# Fitting a Helical Minibinder to a Response Regulator

A leucine sits on one helix of the target, between an isoleucine and a lysine and a turn away from a glutamate, offering a nonpolar foothold among charged side chains. The target is a two-component system response regulator from unclassified Candidatus Altiarchaeales, and the sequence used may be a single domain of that protein. The binder was a 77-residue miniprotein that met it with two helices.

Target sequence: MVKILVIDDSLFERKAVLDILQNNGYRDVIEASEGNEGILKCGVENPDIVLLDLRMPGTDGLYVLDRIMEINPETKIIITSIIRDKKTIDDCIKRGACKYISKPISEKKLISAINDLLEGNI

Starting binder sequence: GPSPGTQRKIRKLERRMRRMHRRLGRLLEQAVKVILRIKRNGASPADQRELARLARQIYARTRALMRAKARLRRLKQ

A model of the two together, with the target as the first chain:
Amino acid sequence: MVKILVIDDSLFERKAVLDILQNNGYRDVIEASEGNEGILKCGVENPDIVLLDLRMPGTDGLYVLDRIMEINPETKIIITSIIRDKKTIDDCIKRGACKYISKPISEKKLISAINDLLEGNI
Amino acid sequence: GPSPGTQRKIRKLERRMRRMHRRLGRLLEQAVKVILRIKRNGASPADQRELARLARQIYARTRALMRAKARLRRLKQ
């Protein structure tokens, strides 16, 4: 049973992701609406996969990524963001993210990324 | 742009939100120390109780911060 944490400060965006996950049989899904809450839930709930919105104001997304990797380096992190530039994407991967999905998040892209991570493909 | 009165309300709310965020940061620092201690040493009942207490505070203050964010959005419309 795979546990997924969704960290996004947009209720609309979070609900869209939750609908995709539910429709594809992922039932153990937890939410965070703020970066510090997300870091806490990583430490307490030990999710297998974290979907992390990078666009949360300022540098909170990268800070959150660093703190999650500090708490549990084994966490599989998928970055979601409207940002598309190569430098930002490369930076996230260097910091420990497994995948980067540009918004808008399609069901196909999200489920494919999750399947890759669960099958040991990164 | 917004009236001077509305701008004063926006600035006041922004200051309050920064204070709320700093407090969340301090609570998280405490919680991370407990989390790392648990991962290193195993969870004592005291550690579990302390983490639960910190988590409750973080969750409550996160909800308050999200309400403040919604109000700020309305003021800026």
């Amino acid at each position: 049973m795979v546990k997924i944490l969704v960290i996004d400060d947009s209720l609309f965006e979070r609900k869209a992701v939750l609908d995709i996950l539910q429709n594809n049989g992922y039932r153990d899904v937890i939410e965070a609406s703020e970066g510090n809450e997300g870091i806490l839930k990583c430490g307490v709930e030990n999710p297998d996969i974290v979907l992390l919105d990078l666009r949360m104001p300022g540098t909170d997304g990268l800070y959150v990524l660093d703190r999650i990797m500090e708490i549990n380096p084994e966490t599989k992190i998928i970055i979601t963001s409207i940002i598309r530039d190569k430098k930002t994407i490369d930076d996230c991967i260097k910091r420990g993210a497994c995948k980067y999905i540009s918004k808008p998040i399609s069901e196909k892209k999200l489920i494919s990324a999750i399947n890759d991570l669960l099958e040991g493909n990164i | 742009g917004p009236s001077p009165g509305t701008q004063r309300k926006i600035r006041k709310l922004e200051r309050r939100m920064r204070r709320m965020h700093r407090r969340l940061g301090r609570l998280l620092e405490q919680a991370v120390k407990v989390i790392l201690r648990i991962k290193r040493n195993g969870a004592s009942p005291a550690d579990q109780r302390e983490l639960a207490r910190l988590a409750r505070q973080i969750y409550a203050r996160t909800r308050a911060l999200m309400r403040a964010k919604a109000r700020l959005r309305r003021l800026k419309q």

Every structure and binding effect described here was computed, and none was measured.

In the starting model, the leucine, target L40, lay against binder L28 from helix 1 and A55, I58 and Y59 from helix 2. To one side, binder V32, I35, K39 and L51 covered target G43, V44 and I71. To the other, binder H21, T62, M66 and K69 met target S33, E34, E37 and D9. Each trial made one substitution in the binder and compared the result with the parent, meaning the best design up to that point.

## Trial 1: L51N

Replacing L51 in binder helix 2 with asparagine was predicted to weaken binding greatly. The leucine had rested against target V44, a pairing of two aliphatic side chains. With asparagine, the model could not place the binder reliably, so there were no new contacts to inspect. A shorter, polar amide is probably a poor cover for valine, which offers it no side-chain hydrogen bond. L51 was retained.

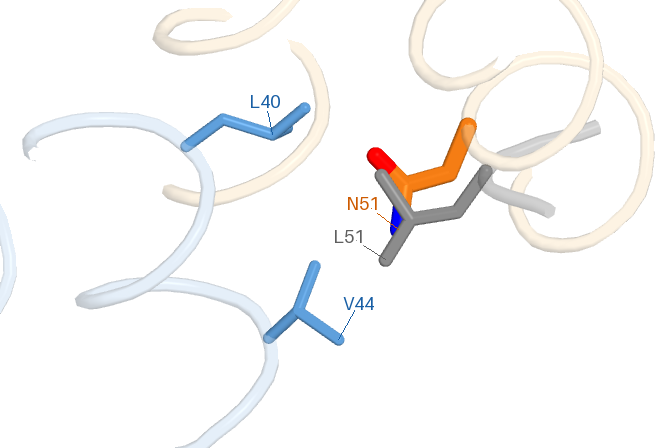
The L51N substitution beside target L40 and V44, with the old side chain in gray, the new one in orange and target residues in blue. In every panel, a dashed line is a polar contact in that particular model; the text counts only contacts that most of the models share.

## Trial 2: I35V

The I35V variant, altered in helix 1, underperformed the parent in silico by a wide margin. Isoleucine had packed against target G43, where the absence of a side chain leaves room for a partner. Valine still reached G43 and also met target I71, but binder L28 lost target L40, and binder Y59 lost both E37 and L40. Removing one methylene may have changed how the helices sat on the site. The parent was unchanged.

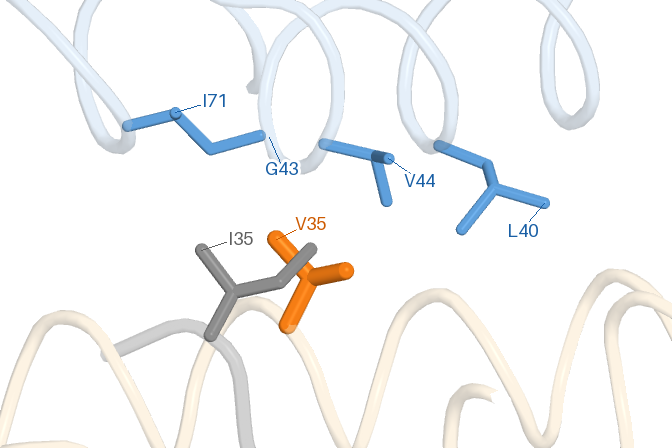
The I35V substitution with target L40, G43, V44 and I71.

## Trial 3: K39R

Exchanging K39 in helix 1 for arginine was predicted to be tolerated, with essentially no effect. Lysine had leaned on target I71. Arginine kept that contact, extended to N72, and donated hydrogen bonds to N46 and the backbone of I71. Such exposed bonds compete with water, which may explain why they brought no benefit. Lysine stayed.

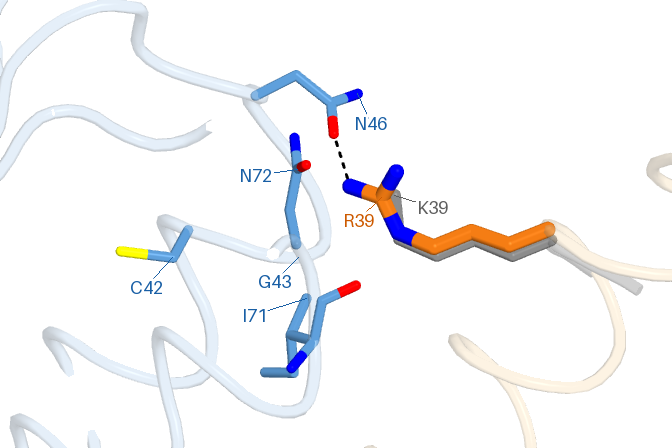
The K39R substitution with target C42, G43, N46, I71 and N72.

## Trial 4: T62V

For T62V, in helix 2, the predicted effect was positive. Threonine and valine both packed against target E37, so the contacts alone did not explain the gain. The two residues have nearly the same shape, but valine carries a methyl in place of the hydroxyl. It plausibly suited the nonpolar stem of the glutamate better and spared the cost of shielding a polar group from water. This variant became the parent.

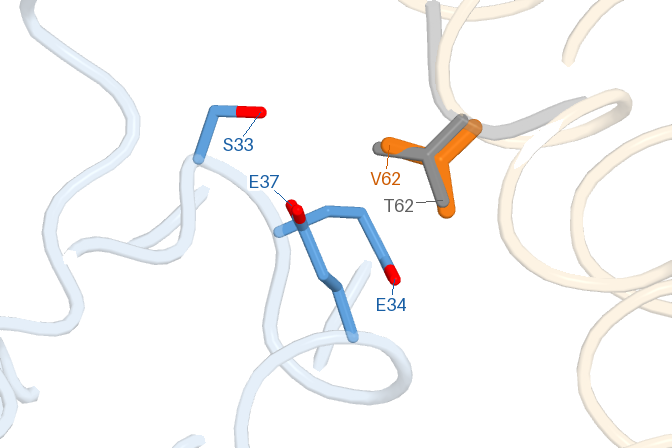
The T62V substitution with target S33, E34 and E37.

## Trial 5: K76Q

The K76Q substitution, near the end of helix 2, left the binder about as likely to bind, by the model. Neither lysine nor glutamine made a lasting contact with the target. Losing a positive charge this far from the interface appeared to matter little, and the substitution was not kept.

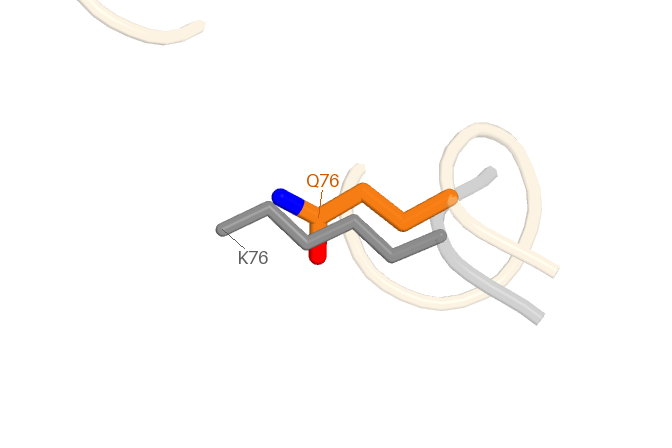
The K76Q substitution, with no target residue near enough to be drawn.

## Trial 6: K69R

Arginine in place of K69, in helix 2, performed on a par with the parent in silico. Lysine had formed a salt bridge with D9 in a target loop. Arginine preserved it and added a hydrogen bond to the backbone of the same residue. Either positive side chain seemed adequate for the aspartate, and K69 remained.

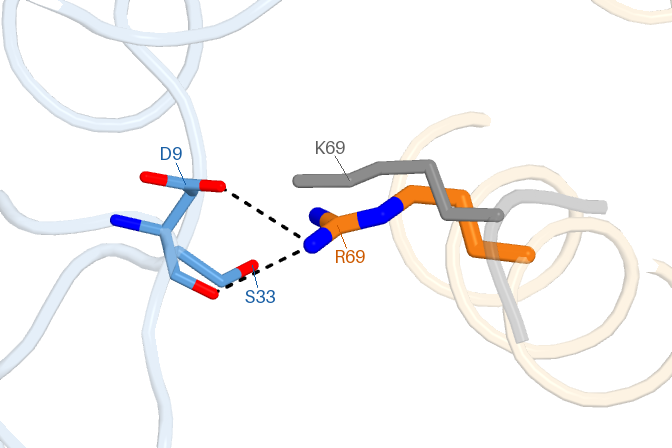
The K69R substitution with target D9 and S33.

## Trial 7: Y59W

Changing Y59 in helix 2 to tryptophan was predicted to be severely damaging. Tyrosine had lain across target E37, L40 and K41, where its ring could cover the leucine and the carbon stems of the charged residues. The tryptophan variant yielded no dependable binding arrangement. Its larger double ring may not have fitted between the helices of the two proteins. Tyrosine was retained.

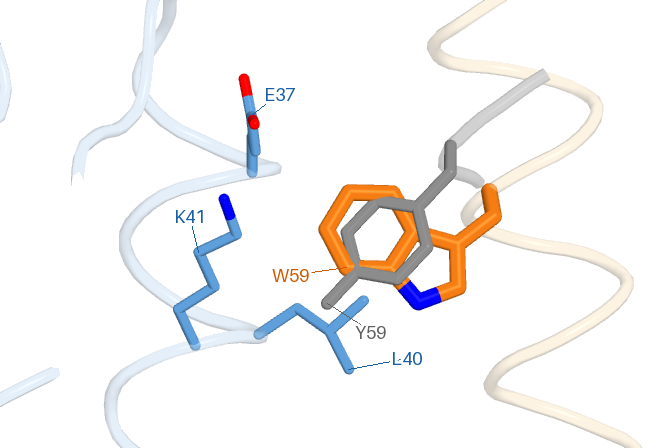
The Y59W substitution with target E37, L40 and K41.

## Trial 8: Y59R

With Y59R, the predicted effect was strongly negative. Arginine held no stable contact with the target, giving up the tyrosine's packing on E37, L40 and K41. Although it might in principle have paired with E37, a flexible, charged side chain was probably ill suited to covering L40, especially beside the positive K41. The parent stood.

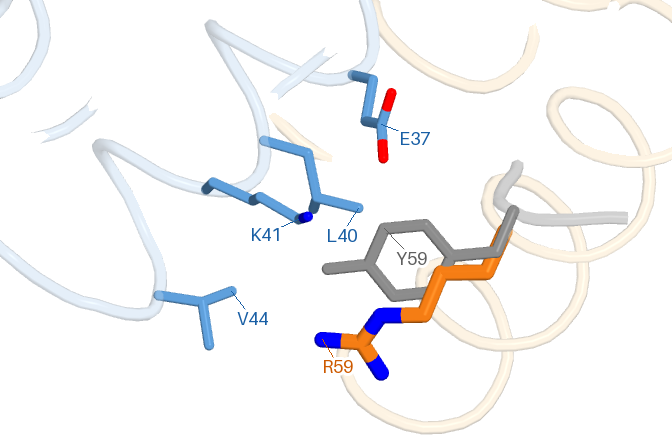
The Y59R substitution with target E37, L40, K41 and V44.

## Trial 9: Y59L

Leucine at the same position, Y59L, was predicted to leave binding roughly unchanged. It packed on target E37 and L40 but no longer on K41, while binder V62 gained a contact with target E34. This suggested that neither the aromatic ring nor its hydroxyl was essential, provided that a nonpolar group of moderate size covered the patch. Having no advantage, the variant was set aside.

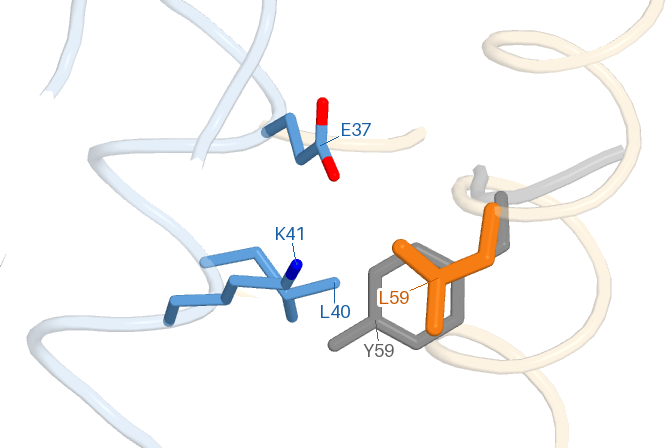
The Y59L substitution with target E37, L40 and K41.

## Trial 10: V62H

The V62H substitution made the binder far less likely to bind, by the model. Valine had sat snugly against target E37, whereas histidine only grazed S33 and E37, and the binder shifted on the target. In helix 1, H21 lost target G58, L24 lost N36 and L28 lost I39, while L28, V32 and I35 picked up target E37, I39 and L40, respectively. The ring was probably too bulky and polar for a place where valine had also bettered threonine. V62 was kept.

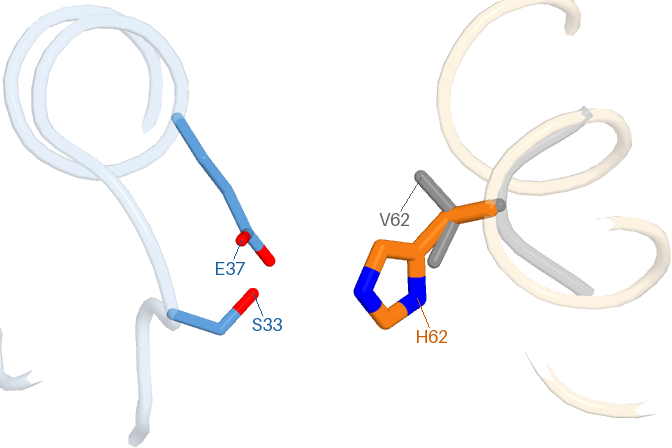
The V62H substitution with target S33 and E37, the old binder being superimposed on the new pose.

## Trial 11: Y59E

Glutamate in place of Y59 underperformed in silico. Like arginine, it replaced the packing on target E37, L40 and K41 with no persistent contact. Since both charges fared poorly, leucine was tolerated and tryptophan was not, the position appeared to need a largely nonpolar side chain of limited bulk. Y59 again remained.

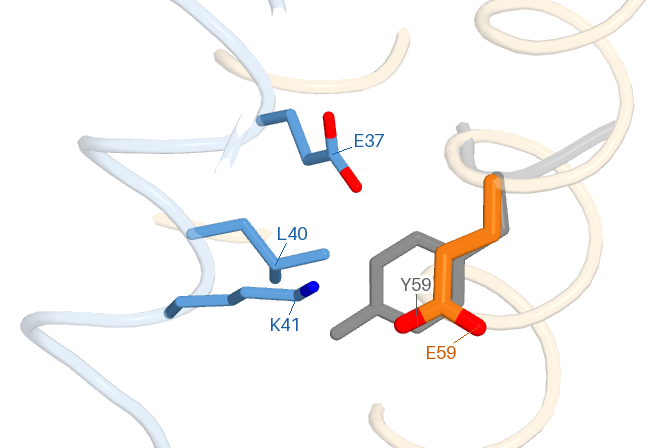
The Y59E substitution with target E37, L40 and K41.

## Trial 12: L36Q

Substituting glutamine for L36 in helix 1 was predicted to weaken binding sharply. Leucine had only brushed target E70 and I71, and glutamine brushed E70 alone. Elsewhere, binder H21 gained a hydrogen bond to the backbone of target G58. These small changes did not account for so large an effect, though leucine may have helped to shield I71 from water. The substitution was discarded.

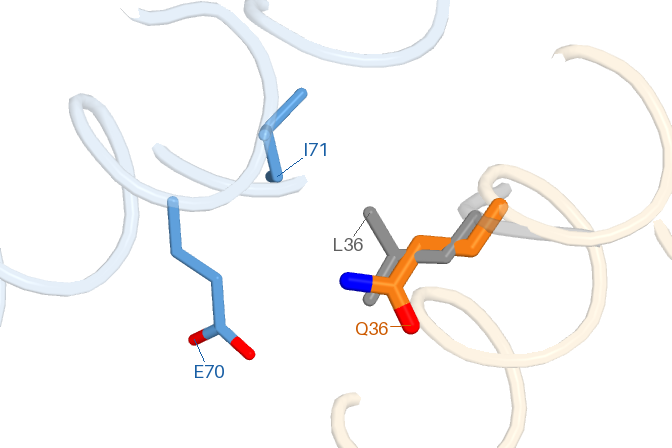
The L36Q substitution with target E70 and I71.

## Trial 13: G25L

The predicted effect of G25L, in helix 1, was large and negative. Glycine and leucine alike made only glancing contact with target N36. Binder H21 lost its packing on target G58, while binder V62 gained E34. The added bulk may have hindered the close approach of helix 1, but the contacts gave no clear explanation. Glycine stayed.

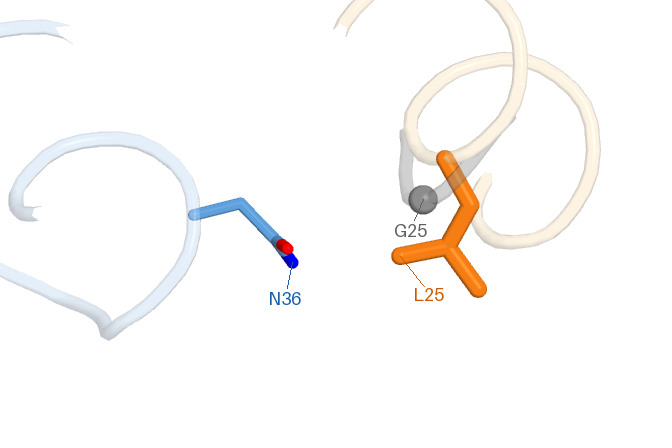
The G25L substitution with target N36.

## Trial 14: L28G

The L28G variant, also altered in helix 1, outperformed the parent in silico. Leucine had packed on target N36, I39 and L40, whereas glycine scarcely reached N36, and binder L24 lost N36 as well. In exchange, binder I35 gained target I71, I58 gained E37 and V62 gained E34. Glycine usually destabilizes a helix, but here removing the side chain may have let the neighboring residues settle closer to the target. The variant, carrying both T62V and L28G, became the parent.

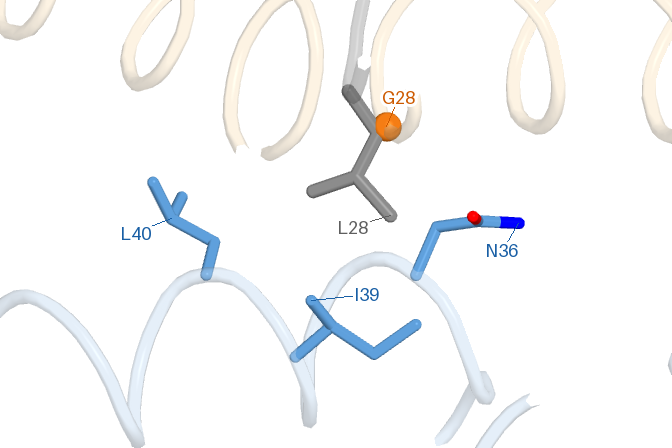
The L28G substitution with target N36, I39 and L40.

## Trial 15: I35Y

Tyrosine in place of I35 was predicted to be damaging. It met target G43 and I71, as isoleucine had, but binder K39 lost its packing on I71. The ring may have crowded that neighbor. Together with the result for valine in an earlier parent, this suggested a space closely matched to isoleucine, which was retained.

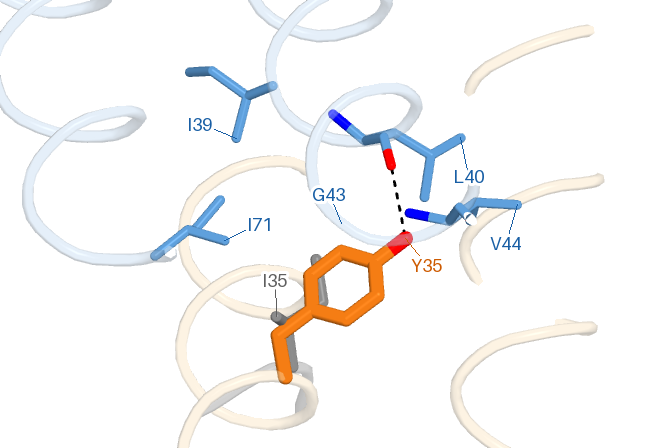
The I35Y substitution with target I39, L40, G43, V44 and I71.

## Trial 16: K39R

Repeated in the current parent, K39R had a neutral predicted effect. Lysine now both packed on target I71 and hydrogen-bonded to its backbone. Arginine did the same and added a hydrogen bond to target N46. A long stem with a donor at its tip seemed sufficient, so K39 was left in place.

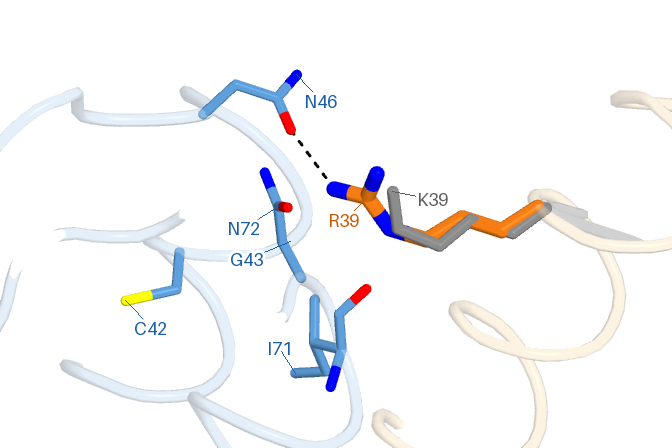
The K39R substitution with target C42, G43, N46, I71 and N72.

## Trial 17: K69R

When K69R was revisited, it was predicted to be tolerated but not advantageous. Lysine already made both a salt bridge and a backbone hydrogen bond with target D9. Arginine reproduced these and added some packing on the aspartate, which apparently contributed little. The parent kept its lysine.

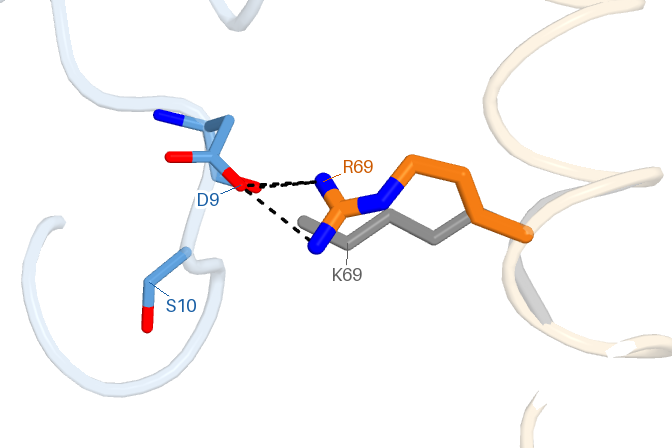
The K69R substitution with target D9 and S10.

## The final design

The best design carried T62V and L28G. It greatly outperformed the starting binder in silico, and its interface was modelled with confidence.

Final binder sequence: GPSPGTQRKIRKLERRMRRMHRRLGRLGEQAVKVILRIKRNGASPADQRELARLARQIYARVRALMRAKARLRRLKQ

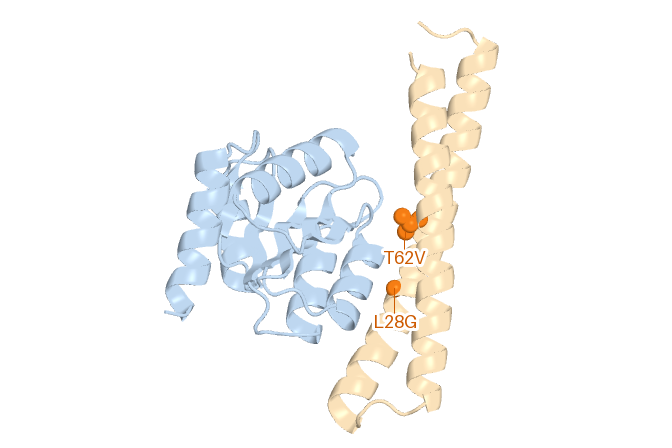
The final complex, with the target in pale blue, the binder in pale orange and the side chains that differ from the start as orange spheres.

## What this target wants from a binder

The predictions favor nonpolar cover, carefully sized, along the target helix from E37 to V44. Binder A55, I58 and Y59 enclosed target L40, with tyrosine or leucine acceptable at position 59. Compact valine was preferred at 62 against target E34 and E37, and leucine at 51 against V44. On helix 1, the model favored isoleucine at 35 over target G43 and I71, leucine at 36 beside E70, and glycine over leucine at 25 and 28, opposite N36.

At the edges, lysine and arginine served equally in the model, at binder position 39 against target I71 and at 69 against D9. Binder H21, L24 and M66 completed the interface at target G58, E34 and S33, although they were never varied.

The predictions argue against charge or tryptophan at 59, histidine at 62, polar amides at 36 and 51, and either shrinking or enlarging I35. Extra hydrogen bonds at the rim brought no predicted gain, whereas removing a hydroxyl and removing a whole side chain each did.